Engineer: The target is nucleoid-associated protein E7401_02585, from the Terrabacteria group: MAKGGFPKGMGNMGGMGGNMNQMLKQAKKMQEQMLKMQEEMEEKVYEASSGGGAVSVKISGKRELQEIIIKPEVVDPDDVEMLQDLIMAAVNEGMRKADASSADEMSKLTGGLNIPGLF

The starting nanobody, numbered sequentially, is: QVQLQESGGGLVQPGGSLRLSCAASGSISSIGTMGWYRQAPGKQRELVAAIGRRGRTIYADSVKGRFTISRDNAKNTVYLQMNSLKPEDTAVYYCTALIRADYRDYWGQGTQVTVSS

The predicted pose of the binder on its target:
């Protein structure tokens, strides 16, 4: 039986090195896929509303508010509380949608990873 | 947790009236805007009316002049008085309440309103 020390000769190093190179190539491809996925998620736009559309928003994957539309019916200088509530609800829902979508996409990518071929 | 319970739905002839009620219960330390939405079969859910804590109201154009929303803050209850009902008002009506602790809309299970001769 071969001694349990470091692999003998170039053949064993080449075999171990070949397996290591394949693992590094796979890791680099995974990194490239993750970067591409991140860019795609950052470009996604999530729509949310409150008050049945009285306030609607668009939130990007970067969590930037890109659009807010407010119906004049909820704009009352003597009762700003209703408007504040509706804005908070719409924006928070958009943020929750972006978070849920990001977690789902990451789960698909990482959930498909198997530890390479030790076996 | 917040629970909303609608009541007052039913079958009514065109031109008739119904009054919907919706009581909020549970962990309701701060209710903001309450409202009524409806959804007809095959259609998107739409706003009918909403009312803020201080009484500011909004209505869909299709119901202005016929429907009146009101609320009783002591009872955590919102009402929808529906007059001059038309067949196109047939839908499931949902109560909503915005809870300011988390700024989420909570929804009831809905009550059927059918306007048919």
């Amino acid at each position: 039986m071969a001694k349990g020390g470091f692999p003998k000769g170039m053949g064993n190093m080449g075999g171990m090195g070949g397996n290591m190179n394949q693992m590094l190539k796979q890791a680099k491809k995974m990194q490239e896929q993750m970067l591409k996925m991140q860019e795609e998620m950052e470009e996604k736009v999530y729509e949310a509303s409150s008050g049945g559309g009285a306030v609607s928003v668009k939130i990007s994957g970067k969590r930037e508010l890109q659009e807010i539309i407010i119906k004049p019916e909820v704009v009352d200088p003597d009762d700003v509380e209703m408007l504040q509530d509706l804005i908070m609800a719409a924006v928070n829902e958009g943020m929750r949608k972006a978070d849920a979508s990001s977690a789902d996409e990451m789960s698909k990518l990482t959930g498909g990873l198997n530890i390479p071929g030790l076996f | 947790q917040v629970q909303l319970q609608e009541s007052g739905g039913g079958l009514v002839q065109p031109g008739g009236s119904l009054r919907l009620s919706c009581a909020a219960s549970g962990s309701i330390s701060s209710i903001g805007t309450m409202g009524w939405y409806r959804q007809a079969p095959g259609k998107q859910r739409e706003l009918v009316a909403a009312i803020g804590r201080r009484g500011r109201t909004i209505y869909a154009d299709s119901v202005k002049g016929r429907f009146t929303i009101s609320r009783d803050n002591a009872k955590n209850t919102v009402y929808l008085q529906m007059n001059s009902l038309k067949p196109e008002d047939t839908a499931v009506y949902y109560c909503t309440a915005l809870i300011r602790a988390d700024y989420r809309d909570y929804w009831g299970q809905g009550t059927q309103v059918t306007v048919s001769s």

Analyst: All structures and outcomes here are a model's predictions, plausible but not verified by measurement.

Engineer: What does L98N+R104Y do in the first trial?

Analyst: It is predicted to destabilize the complex. In the starting binder's CDR3, L98 rests against target D85, and R104 against target R96 despite their like charges. The variant has no reliable pose, so its new contacts are unknown.

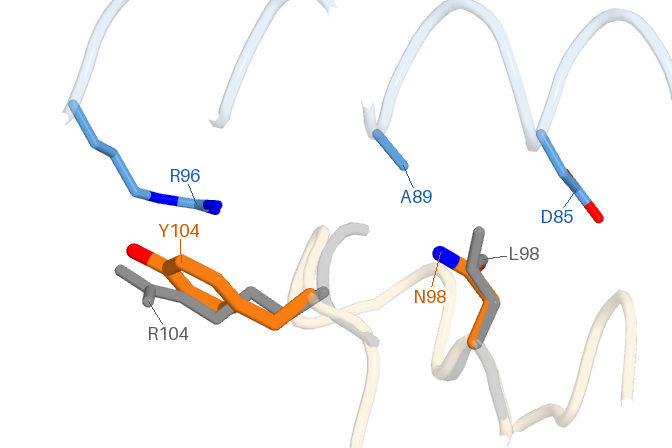
L98N+R104Y overlaid on the earlier pose near target D85, A89 and R96, with old side chains gray, new ones orange and target residues blue. The close-ups each come from a single predicted structure, whose polar contacts are dashed; the discussion ignores those that don't recur across predictions.

Engineer: And L98S+R104E?

Analyst: This too is predicted to destabilize the complex, leaving the pose uncertain. Glutamate could in principle attract target R96, but any benefit may be outweighed by losing the binder's greasy leucine.

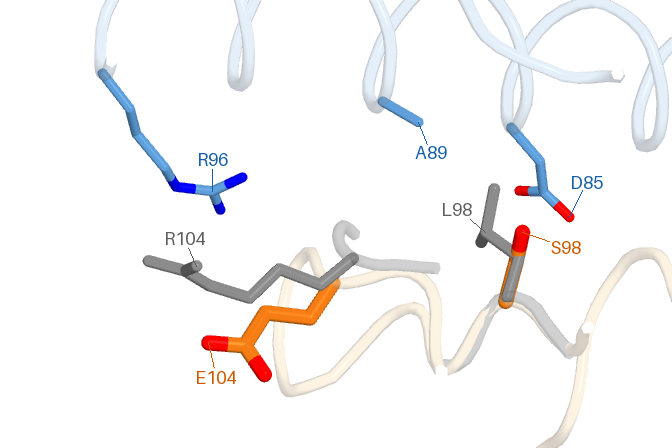
L98S+R104E overlaid on the earlier pose, with target D85, A89 and R96.

Engineer: What about G32D+G52D?

Analyst: The model predicts strong destabilization. Binder G32 in CDR1 grazes target D85, and binder G52 in CDR2 grazes target M82. No dependable pose emerges, but the aspartates plausibly add bulk and negative charge beside an already acidic surface.

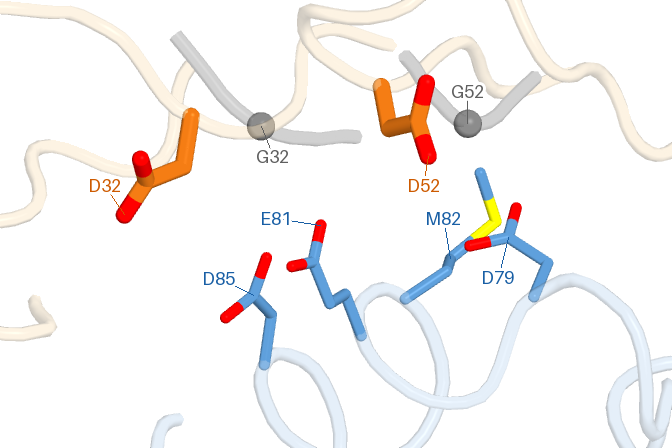
G32D+G52D with target D79, E81, M82 and D85.

Engineer: How does G52S+I58Y fare?

Analyst: It is predicted to destabilize the complex. Binder I58, in CDR2, lies against target V74 and M82, a hydrophobic patch suited to isoleucine. Either larger side chain might crowd the interface, though the variant cannot be placed reliably.

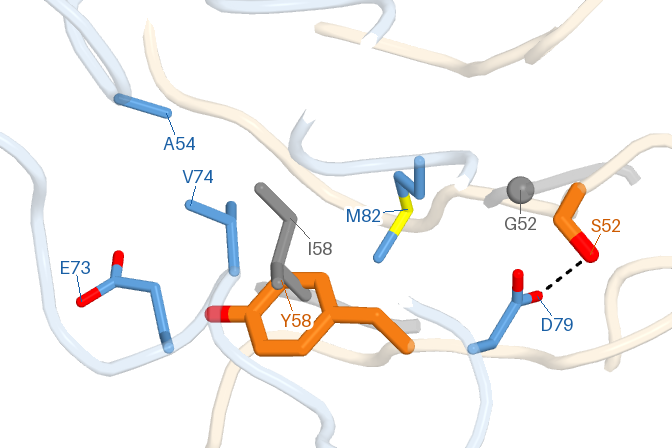
G52S+I58Y with target E73, V74, D79 and M82.

Engineer: What happens with G52K+R56I?

Analyst: A large destabilization is predicted, with no clear pose. Binder R56, in CDR2, forms a salt bridge with target D76, hydrogen-bonds to the backbone of E73 and lies against D79 and M82. Isoleucine cannot make those polar links, and lysine may not fit at 52.

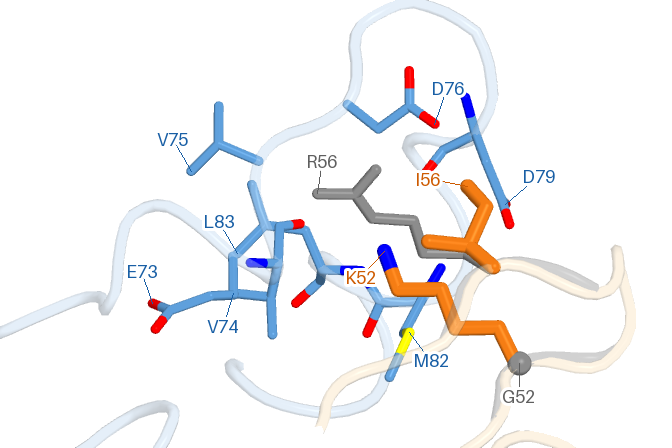
G52K+R56I overlaid on the earlier pose, with target E73, D76, D79 and M82.

Engineer: And G52M+R100N?

Analyst: The complex is predicted to be much less stable. Binder R100, in CDR3, makes salt bridges with target E81 and D85, which neutral asparagine cannot replace. With the pose unresolved and binder G52 also changed, neither mutation can be blamed alone.

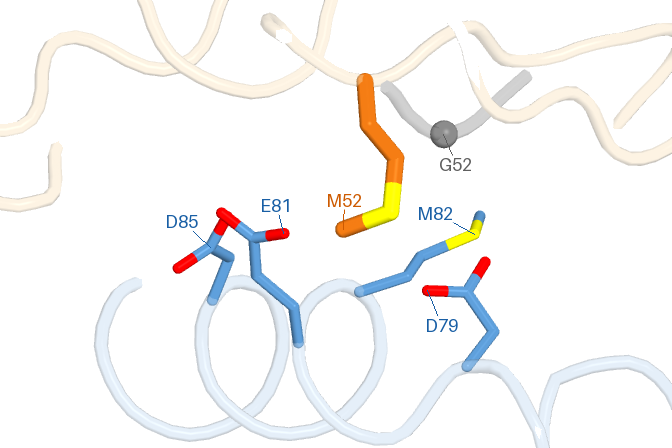
G52M with target D79, E81, M82 and D85.

Engineer: What does I58K+Y103H give?

Analyst: Predicted stability falls. Binder Y103, in CDR3, covers target D85 and M88. Histidine offers a smaller ring, while lysine brings charge to the position facing target V74 and M82. Both could erode packing, although the new pose is uncertain.

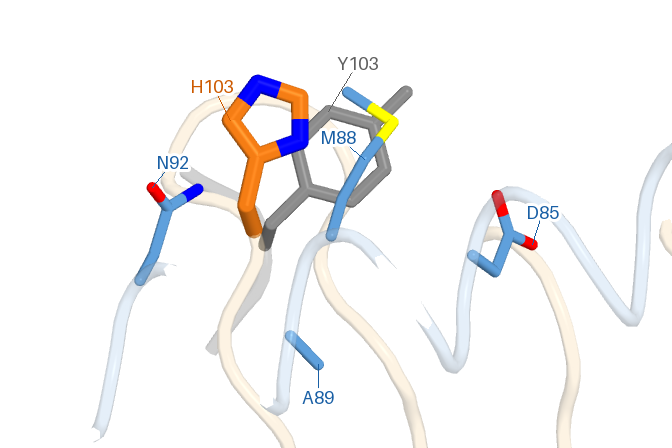
Y103H with target D85, M88, A89 and N92.

Engineer: How about R53M+L98G?

Analyst: The pair is predicted to destabilize the complex. Methionine cannot keep the salt bridge from binder R53, in CDR2, to target E81, and glycine has no side chain to lay against target D85. Lacking a trustworthy pose, both explanations remain inferences.

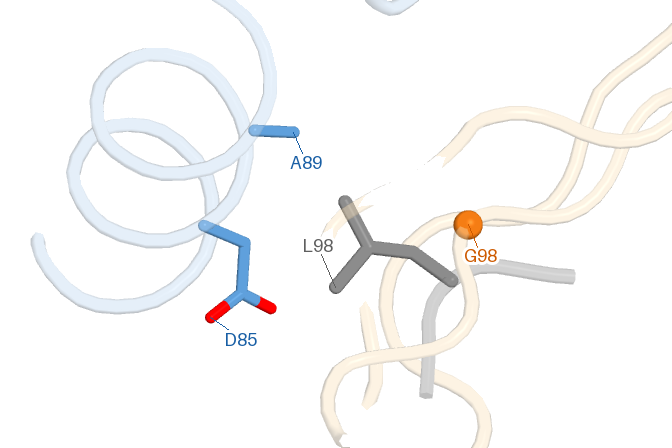
L98G with target D85 and A89.

Engineer: What comes of R54E+Y103V?

Analyst: Destabilization is predicted, without a settled pose. Binder R54, in CDR2, only brushes target D78, D79 and E81, but glutamate there could repel them. Valine probably also covers less of target M88 than tyrosine does.

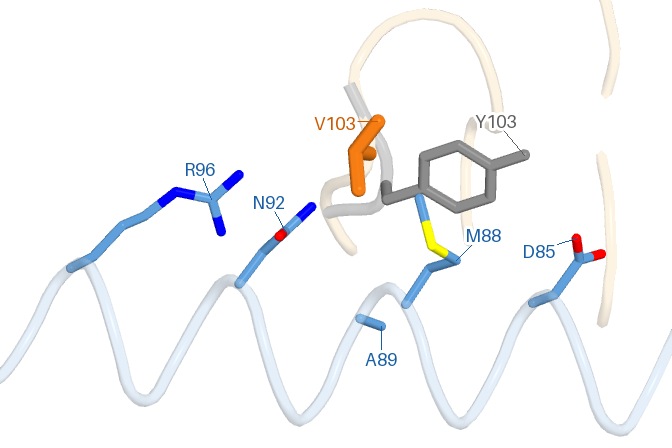
Y103V overlaid on the earlier pose, with target D85, M88 and N92.

Engineer: And R53F+L98S?

Analyst: They are predicted to destabilize the complex, so the starting design remains the incumbent. There is no reliable pose, but this again removes the binder's charge beside target E81 and its leucine beside D85.

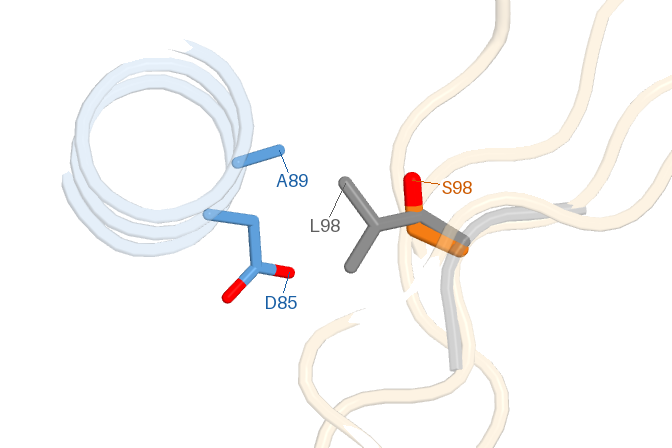
L98S overlaid on the earlier pose, with target D85 and A89.

Engineer: What does I28V+T33I do?

Analyst: It is predicted to stabilize the complex and becomes the incumbent. Both mutations are in CDR1. Binder T33 only skims target M82 and D85, whereas I33 sits against both and reaches L86, suggesting that this helical face welcomes a hydrophobic side chain. Position 28 makes no lasting contact either way, though its contribution is not isolated. The gain comes despite binder Y37 no longer packing against target G52, nor binder R100 against target D85.

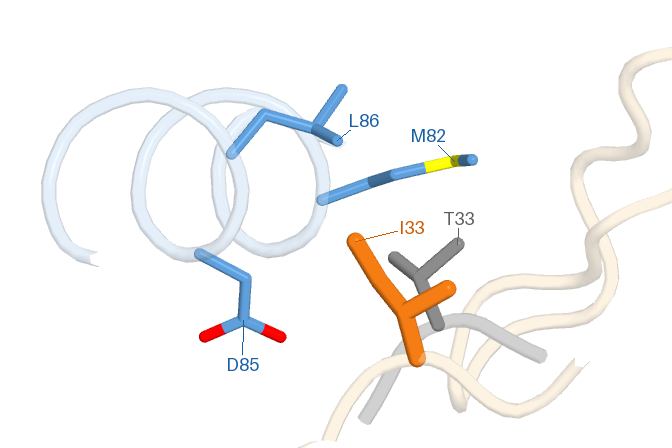
T33I with target M82, D85 and L86.

Engineer: From that incumbent, what about I58V+L98K?

Analyst: The prediction is a less stable complex. Binder I58 leans on target M82, which the shorter valine only grazes. Binder L98 now contacts target D85 and A89, but lysine keeps only A89 and forms no salt bridge with D85. New polar links elsewhere, including binder K64 to target E73, apparently fail to repay the lost packing.

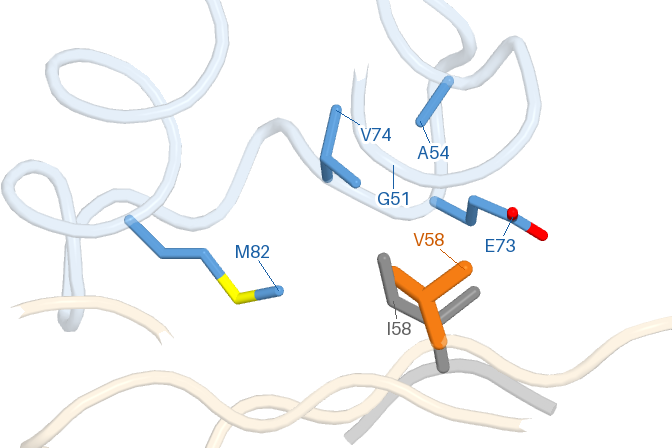
I58V with target G51, E73, V74 and M82.

Engineer: How does R53K+D102S compare?

Analyst: It is predicted to destabilize the complex. Binder R53 by now just brushes target E81, and lysine makes no stable contact. In CDR3, serine loses the hydrogen bond from the D102 backbone to target R96. Binder L98 also leaves target A89 and binder R104 stops resting on R96, so the loop may shift, even though R100 regains packing against target D85.

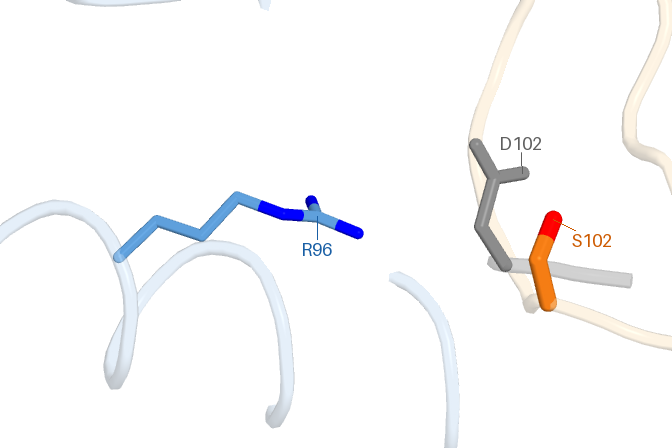
D102S with target R96.

Engineer: And R56Y+R100G?

Analyst: These are predicted to destabilize the complex severely, leaving no credible pose. Neither replacement can keep the arginines' salt bridges, from binder 56 to target D76 and from binder 100 to target E81 and D85. That loss is a likely cause.

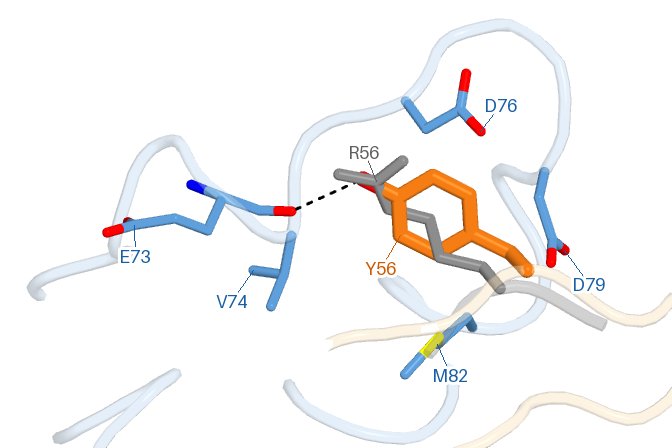
R56Y with target E73, D76, D79 and M82.

Engineer: What about R100K+Y103F?

Analyst: Predicted stability drops. Binder K100 preserves the salt bridges to target E81 and D85. F103 stays on target M88 and gains a backbone hydrogen bond to N92, but leaves D85. Binder L98 also loses target A89, and D102 its bond to target R96. Keeping the charge and a ring is apparently not enough.

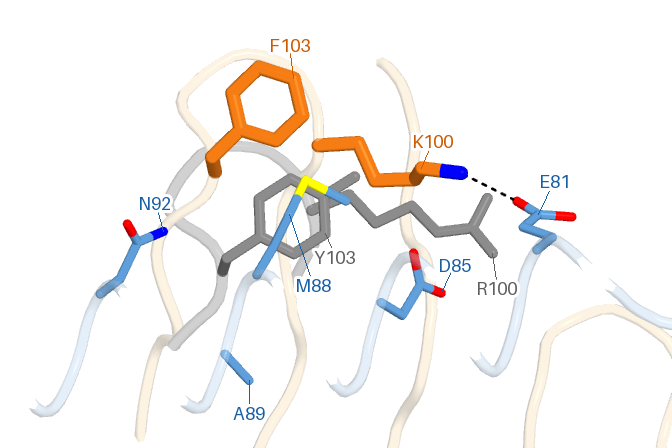
R100K+Y103F with target E81, D85, M88 and N92.

Engineer: What does G52R+D102N give?

Analyst: The model predicts a far less stable complex and no definite pose. Every replacement of binder G52 so far accompanies a loss, and the loss is milder with small serine. That suggests little room beside target M82, although each trial includes another mutation.

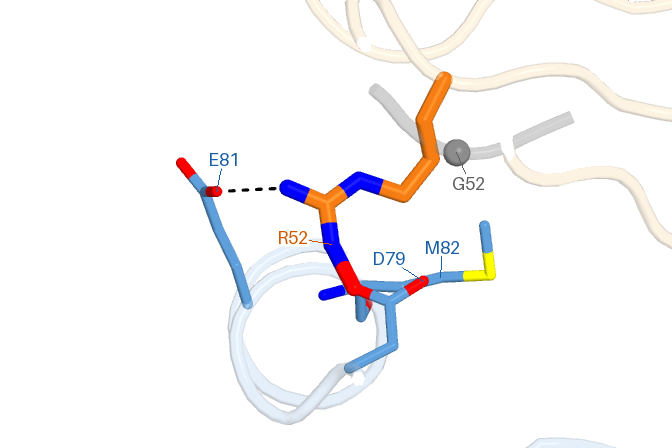
G52R with target D79, E81 and M82.

Engineer: How does A50M+D105L fare?

Analyst: It is predicted to stabilize the complex, and both mutations carry forward into the new incumbent. Binder A50, in CDR2, has no consistent target contact, while methionine reaches target G51, M82 and L86. Its flexible nonpolar chain plausibly fills spare space. CDR3 position 105 stays off the target before and after, but an indirect contribution remains possible.

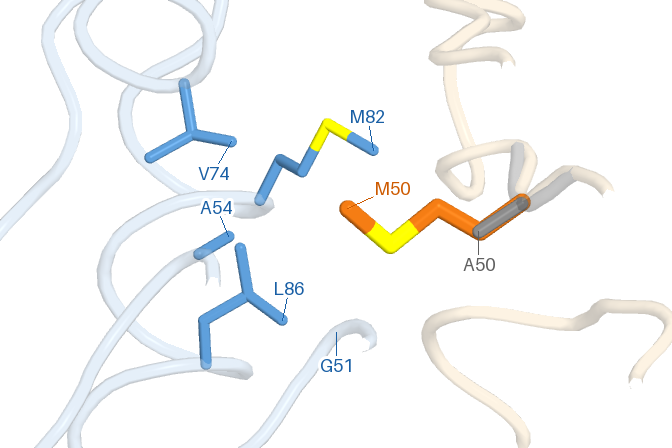
A50M with target G51, M82 and L86.

Engineer: And I99L+Y103W?

Analyst: Stabilization is predicted, making this the incumbent. Binder W103 keeps tyrosine's contacts with target D85 and M88, extends to N92 and hydrogen-bonds through its backbone to R96. The broader ring likely covers the helix better, though the contribution of position 99, which stays off the target, cannot be separated. Elsewhere, binder R100 gains packing against target E81, while I33 loses a backbone hydrogen bond to target D85.

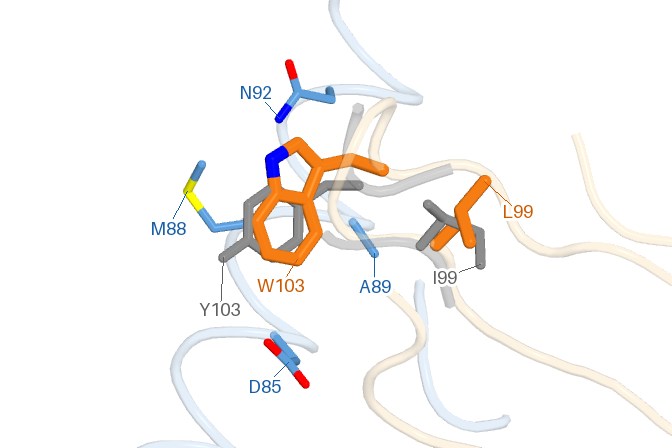
I99L+Y103W with target D85, M88, A89 and N92.

Engineer: What happens with D102Y+W103G?

Analyst: This is predicted to destabilize the complex. Binder Y102 loses the backbone bond to target R96 and only grazes N92. G103 makes a backbone hydrogen bond to target N92 but gives up all the ring's packing. Binder M50 also slips from target G51 and L86, and the return of I33's bond to target D85 does not appear to compensate.

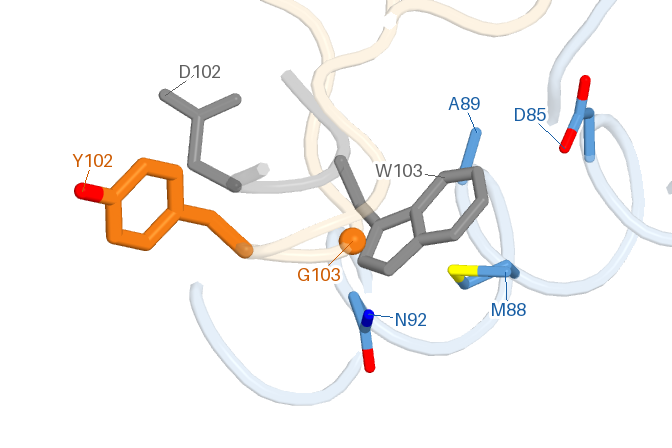
D102Y+W103G with target D85, M88, A89 and N92.

Engineer: Which design is best overall?

Analyst: The incumbent carrying I28V+T33I+A50M+I99L+Y103W+D105L is predicted to form a far more stable complex than the start, with a confidently modelled interface.

Its sequence is: QVQLQESGGGLVQPGGSLRLSCAASGSVSSIGIMGWYRQAPGKQRELVAMIGRRGRTIYADSVKGRFTISRDNAKNTVYLQMNSLKPEDTAVYYCTALLRADWRLYWGQGTQVTVSS

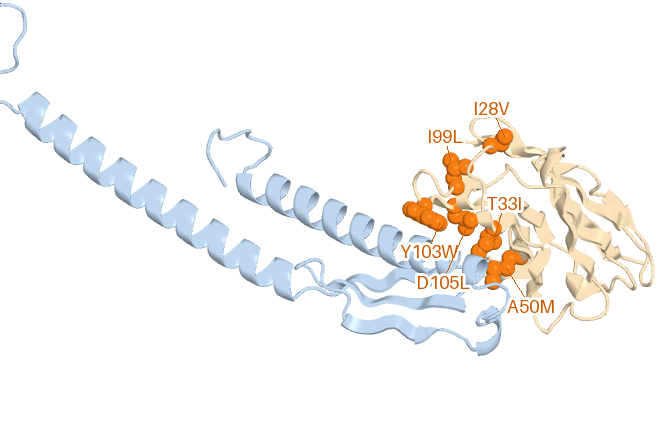
The whole final complex, with the target pale blue, the binder pale orange and side chains that differ from the start as orange spheres.

Engineer: So what does this target want from a binder?

Analyst: The predictions favor hydrophobic coverage of its helical face, bordered by positive charge. Binder I33, M50 and I58 cover the patch formed by target V74, M82 and L86. Binder L98 lies against target D85 and A89, and the large ring of W103 spans target D85, M88 and N92.

Around that core, they favor arginines facing acidic residues: binder R56 with target D76, R100 with E81 and D85, and R54 with E81. The backbones of binder D102 and W103 hydrogen-bond to target R96, while framework Y37 and L47, unchanged throughout, meet target G52.

Because mutations come in pairs, individual preferences remain inferences. Still, the predictions favor keeping binder G52, R53 and D102, and avoiding polar or tiny residues at 98, smaller side chains at 103, added acids near the target's acidic patch, and loss of positive charge at 56 or 100.